Side-chain replacements in a minibinder against a DUF2007 domain-containing protein

The starting design is an 84-residue minibinder that lays its third and fourth helices across the strands and an adjoining short helix of its target, a DUF2007 domain-containing protein from Gammaproteobacteria. All structures and outcomes here are computed, and none rests on a binding measurement.

Target sequence: MSKTITKTFKSHDTLSNVREDLIATGIEQEQIFVDKDNNQVKVIIPAEAEPEILEIMNRHQPID

Starting design: SELEEEELSEEARERVEEAFESRLEQRGVSIPDLYSSPRYERLFENSFELLIDELENNGLKGYDSIIENFVDMFLKQYESLKAQ

Predicted starting complex, target first:
Amino acid sequence: MSKTITKTFKSHDTLSNVREDLIATGIEQEQIFVDKDNNQVKVIIPAEAEPEILEIMNRHQPID
Amino acid sequence: SELEEEELSEEARERVEEAFESRLEQRGVSIPDLYSSPRYERLFENSFELLIDELENNGLKGYDSIIENFVDMFLKQYESLKAQ
């Protein structure tokens, strides 16, 4: 079962760092979408991965 | 806290998919080519599921602009994968 996560951040540099951290954990490029216009990173993952991915994303202090 | 969410009907999902594919075709993407590669197919399916999630969360507000945003994000990734 798939789960989607969208988080908003303060700057474009943060978006890039989040993406790289997700890739380093084993998330594939096809699962990560960077929305520069809205300062968001969107990811689709198996539901069992949600706690780990949220922890990674929350390290970058999302504003939502 | 319980949030009010609007779930799209199966018919509405089909219409969104048709609109998404039509806009991709207008941008020069061959839909059959997406389904000929597991990697492109997965990118398309993931983009579509995220699009549906966004539309459900927004109650169809900004329907056209949301779809265009996902077309833009898909194309960026698609071109990146093709360059590899």
């Amino acid at each position: 079962m798939s789960k989607t996560i969208t988080k908003t951040f303060k700057s474009h540099d943060t978006l890039s760092n989040v993406r790289e951290d997700l890739i380093a954990t084993g998330i594939e490029q096809e699962q990560i979408f960077v929305d520069k216009d809205n300062n968001q990173v969107k990811v689709i993952i198996p539901a069992e991965a949600e706690p780990e991915i949220l922890e990674i994303m929350n390290r970058h202090q999302p504003i939502d | 806290s319980e949030l009010e969410e609007e779930e799209l009907s199966e018919e509405a999902r089909e219409r969104v998919e048709e609109a998404f594919e039509s806009r991709l075709e207008q941008r020069g993407v061959s839909i059959p080519d997406l389904y000929s590669s597991p990697r492109y197919e997965r990118l398309f399916e993931n983009s579509f599921e995220l699009l549906i999630d966004e539309l459900e969360n927004n109650g169809l507000k900004g329907y056209d602009s949301i779809i265009e945003n996902f077309v833009d994000m898909f194309l960026k990734q698609y071109e990146s994968l093709k360059a590899q």

Binder residues L43, N46, S47, L50, M73 and Q77 gather around target F33. Salt bridges flank this patch, joining binder R39 to target E30 and binder E54 to target K42. Binder N46 and Q77 hydrogen-bond to the target backbone, while binder D53, N69 and Q84 hydrogen-bond to target T4, D35 and Q29, respectively. Each design below makes one replacement in the best binder so far, the incumbent, and is compared with it.

Design 1. K76→W replaces a helix 4 lysine that lies near the like charge of target K36. The design is predicted to bind worse. The tryptophan only grazes K36, and the surrounding contacts shift: among other changes, binder D53 loses its hydrogen bond to target T4 and binder D72 approaches the like-charged target D37. These shifts may outweigh any relief of repulsion.

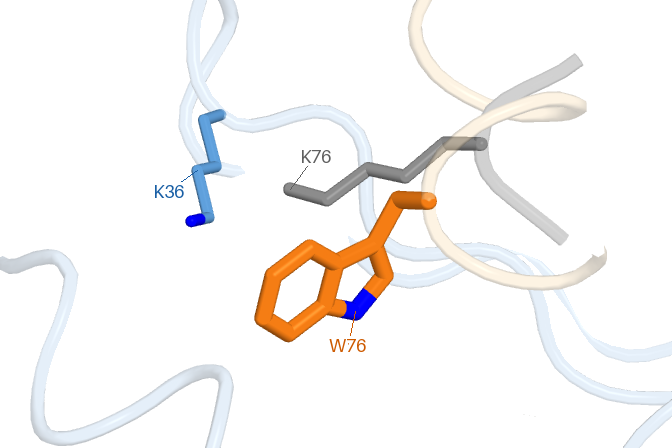
K76→W beside target K36, with the old side chain in gray, the new one in orange and the target in blue. Here and below, any dashes link polar atoms that lie close in one sampled model; only those that persist from model to model count as bonds in the text.

Design 2. L50→R changes a helix 3 leucine that rests against target T4, F33 and K42. It scores far below the incumbent. No reliable bound arrangement emerges, plausibly because arginine brings a positive charge into a largely nonpolar site beside target K42.

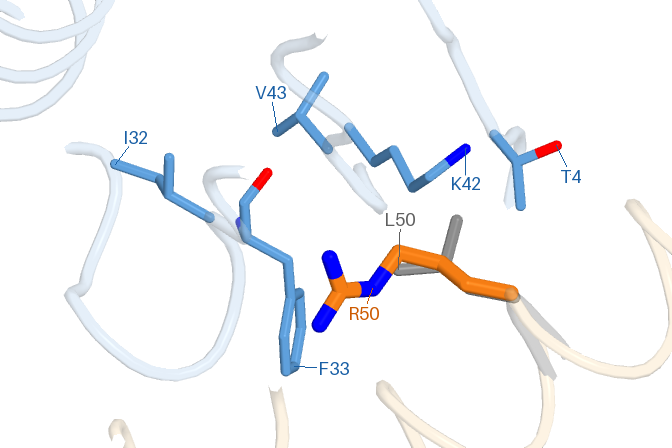
L50→R laid onto the earlier design's pose, with target T4, I32, F33, K42 and V43.

Design 3. E54→Y replaces the helix 3 glutamate that pairs with target K42. The replacement is predicted to impair binding severely. The binder cannot be placed with confidence, so the tyrosine's contacts are unknown, but loss of the salt bridge is a likely cause.

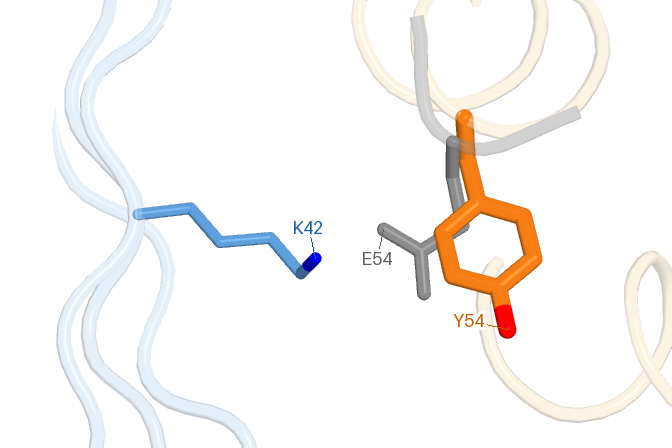
E54→Y with target K42.

Design 4. L50→Y puts an aromatic ring where leucine meets target T4, F33 and K42. This design underperforms in silico by a wide margin. Its position on the target is uncertain. Taken with the arginine result, this suggests a site that tolerates added bulk or polarity poorly.

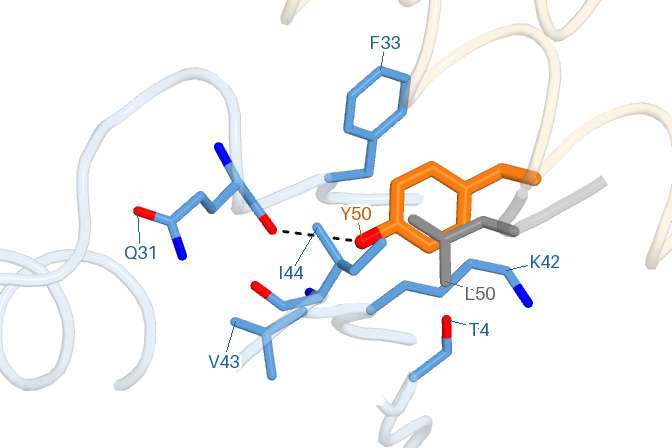
L50→Y with target T4, Q31, F33, K42, V43 and I44.

Design 5. M73→L alters a helix 4 methionine in contact with target F33, D35 and K42. It is predicted to improve binding, and this design becomes the incumbent. Leucine stays against D35 and K42 but no longer reaches F33. Added contact therefore does not explain the gain, which may come from a less flexible side chain well suited to a helix.

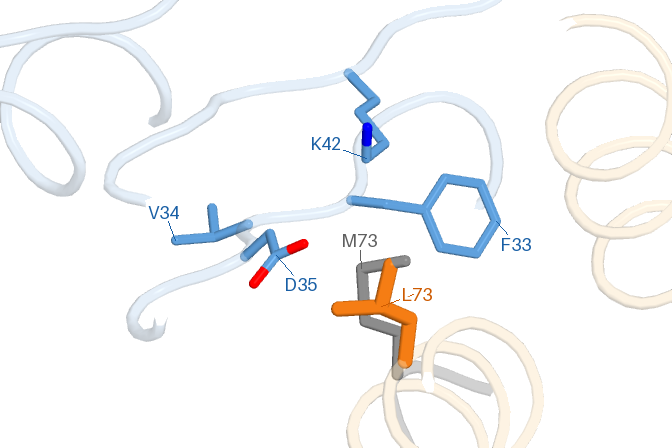
M73→L with target F33, V34, D35 and K42.

Design 6. L81→E replaces a leucine late in helix 4 that leans on target Q29 in the incumbent. The design is predicted to bind much worse. The glutamate lies against target E30, and binder Q77 loses its hydrogen bond to the backbone of target I32. Repulsion between the two acids probably unsettles this end of the interface.

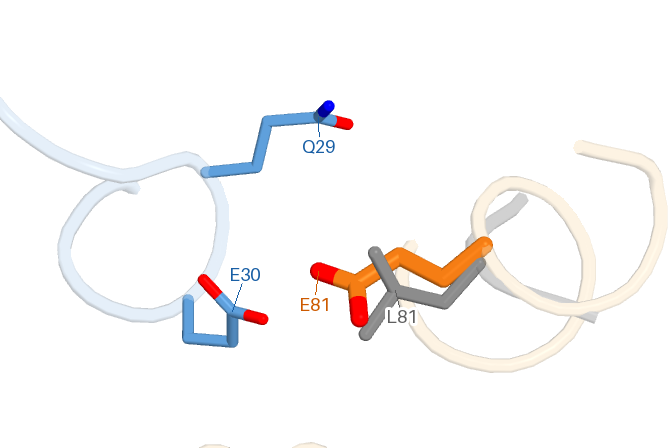
L81→E with target Q29 and E30.

Design 7. L43→Q changes a helix 3 leucine that presses against target E30 and F33. The result falls far below the incumbent in silico. Glutamine makes only glancing contact with either residue, suggesting that nonpolar cover on this side of F33 matters.

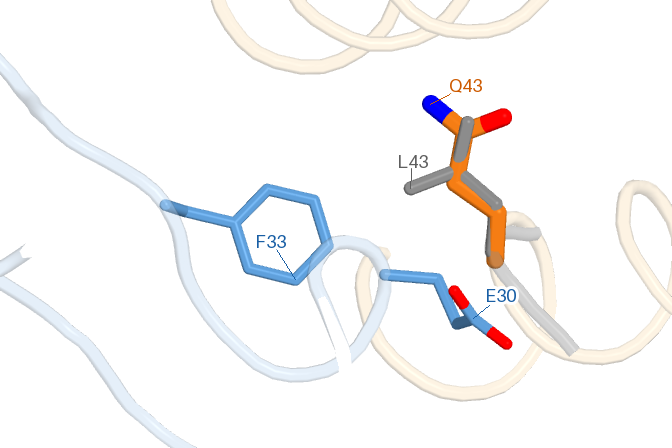
L43→Q with target E30 and F33.

Design 8. N69→Q lengthens the helix 4 amide that hydrogen-bonds to target D35. It scores below the incumbent. The hydrogen bond persists, so the contacts leave the drop unexplained, although the longer side chain may cost more to hold in place.

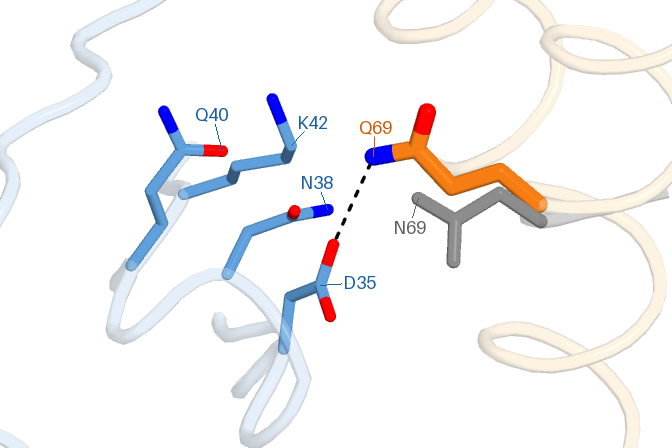
N69→Q with target D35, N38, Q40 and K42.

Design 9. R42→Y replaces a helix 3 arginine that forms a salt bridge with target E28 in the incumbent. Predicted binding is about the same, and the arginine is retained. Tyrosine hydrogen-bonds to E28 and lies against target E30 and Q31, which may compensate for the lost charge pair.

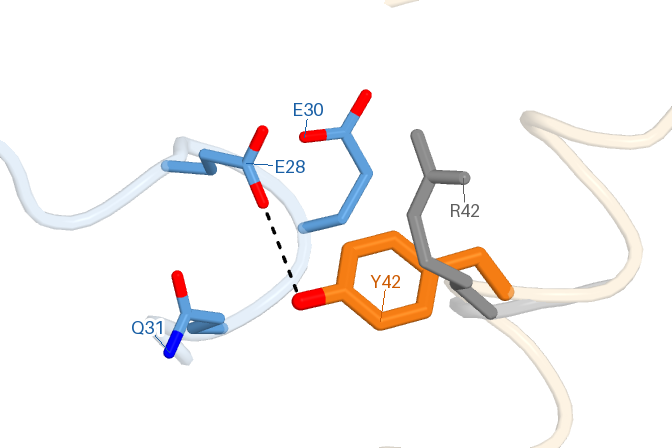
R42→Y with target E28, E30 and Q31.

Design 10. Q84→D changes the binder's last residue, which sits in a loop and hydrogen-bonds to target Q29. This replacement is predicted to impair binding. Aspartate makes no lasting contact with the target, perhaps because it is shorter and lacks the amide's hydrogen-bond donor.

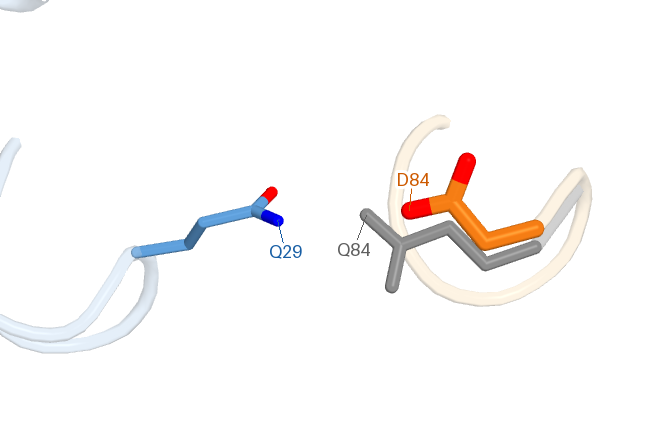
Q84→D with target Q29.

Design 11. S47→A removes the hydroxyl from a helix 3 serine that faces target F33. The design outperforms the incumbent in silico and takes its place, carrying both L73 and A47. Alanine keeps the contact with F33. Its methyl group probably suits the aromatic ring better than a polar hydroxyl does, and it may also steady the helix.

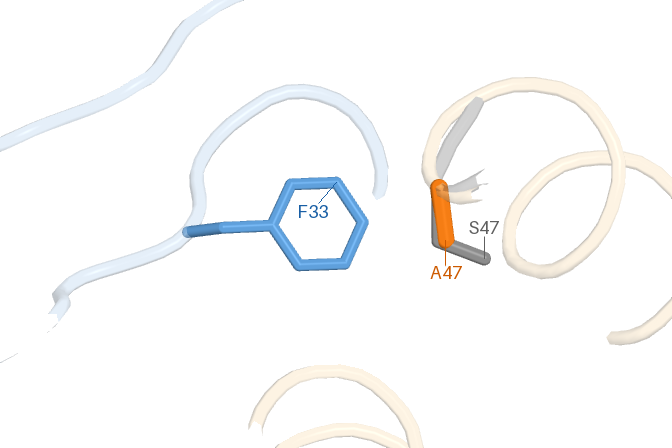
S47→A with target F33.

Design 12. S80→E adds a charge at a helix 4 position with no persistent target contact. It scores level with the incumbent and is not carried forward. The glutamate also finds no steady partner, and a new hydrogen bond between binder R39 and target Q29 brings no evident benefit.

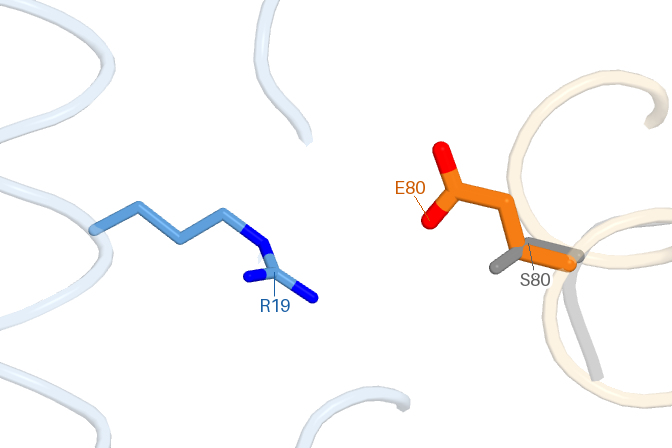
S80→E with target R19.

Design 13. E18→K reverses a charge on helix 1, away from the target. Predicted binding is essentially unchanged, and the incumbent stays. The lysine likewise lies outside the interface, which probably explains the tolerance, although binder L81 loses a contact with target E30.

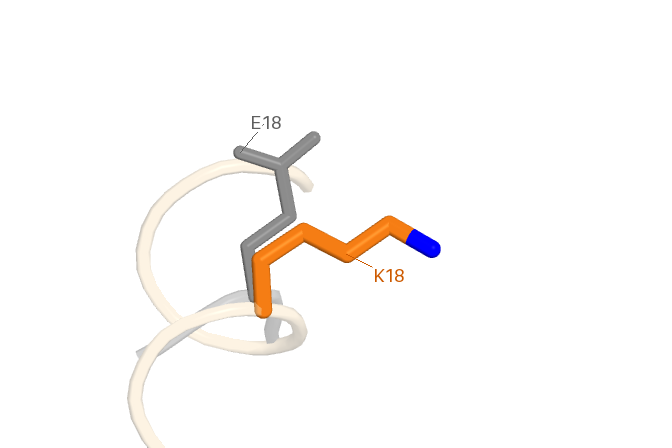
E18→K, with no target residue close enough to be drawn.

Design 14. L50→Q places an amide of roughly leucine's size at the position touching target T4, F33 and K42. The design is predicted to bind far worse. Glutamine contacts target T4, F33 and I44 and hydrogen-bonds to the backbone of target Q31, while binder L73 now reaches F33. The contact between position 50 and target K42 is lost, and the gains apparently fail to repay the cost of burying a polar group.

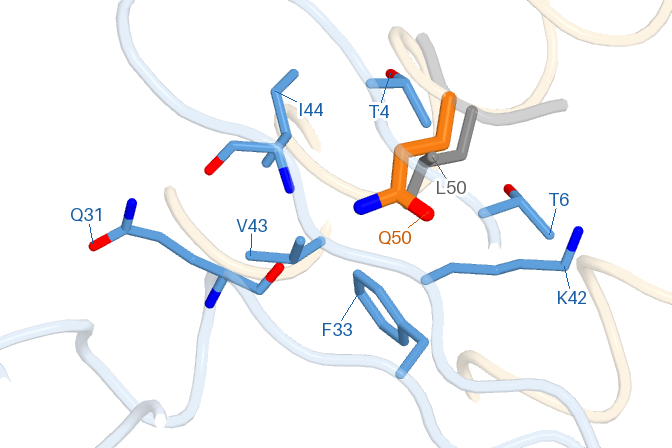
L50→Q with target T4, T6, Q31, F33, K42, V43 and I44.

Design 15. L34→V shortens a helix 2 residue that does not consistently touch the target. The design performs on a par with the incumbent in silico and is not adopted. Valine also stays clear of the target, and the contact between binder L81 and target E30 again disappears without apparent cost.

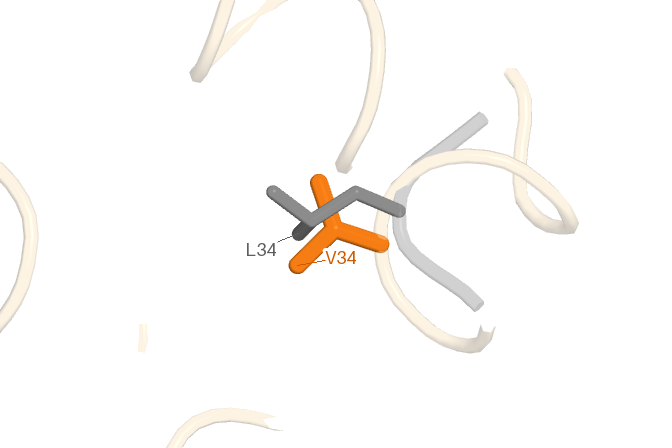
L34→V, with no target residue close enough to be drawn.

Design 16. A47→V enlarges the helix 3 alanine that sits against target F33. It scores far below the incumbent. No dependable model of the complex results. Since serine is accommodated here and alanine is preferred, the space beside F33 is probably too tight for a branched side chain.

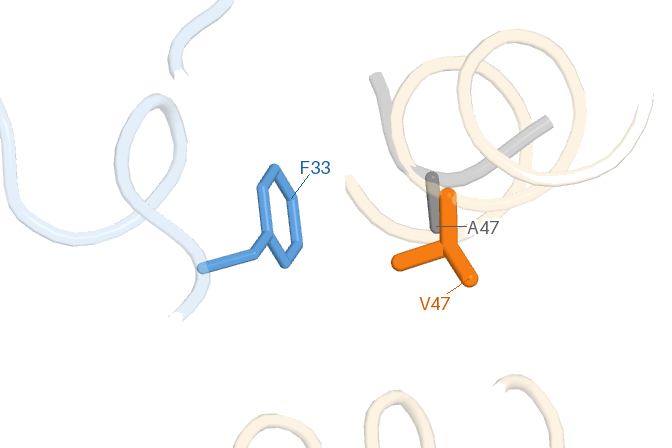
A47→V with target F33.

The best design overall is design 11, which combines M73→L and S47→A and is predicted to bind far better than the starting design. Its interface is modelled with confidence.

Final design: SELEEEELSEEARERVEEAFESRLEQRGVSIPDLYSSPRYERLFENAFELLIDELENNGLKGYDSIIENFVDLFLKQYESLKAQ

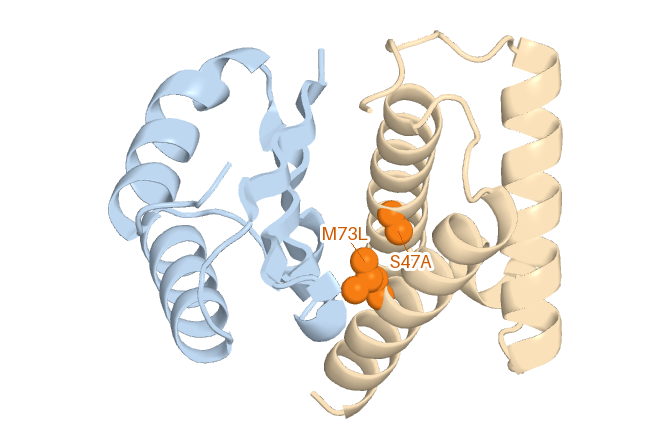
The final complex, with the target in pale blue, the binder in pale orange and the replaced side chains A47 and L73 as orange spheres.

The predictions favor a binder that covers target F33 and its neighbors with closely fitting aliphatic side chains. Leucine is preferred at binder position 50 over arginine, tyrosine and glutamine, at 43 over glutamine, and at 73 over methionine. Position 47 appears to need a small nonpolar residue, with alanine ahead of serine and valine strongly disfavored.

Around this core, the predictions favor polar partners of suitable charge and length: binder E54 for target K42, binder N69 for target D35 and binder Q84 for target Q29. Binder R39, N46, D53 and Q77 also make polar contacts in the final model, but no replacement tests them. Binder position 42 accepts arginine or tyrosine, and positions 18, 34 and 80 tolerate the replacements tried. The changes to avoid, as modelled, are polar or oversized groups around target F33, an acid at binder position 81 beside target E30, and tryptophan in place of binder K76.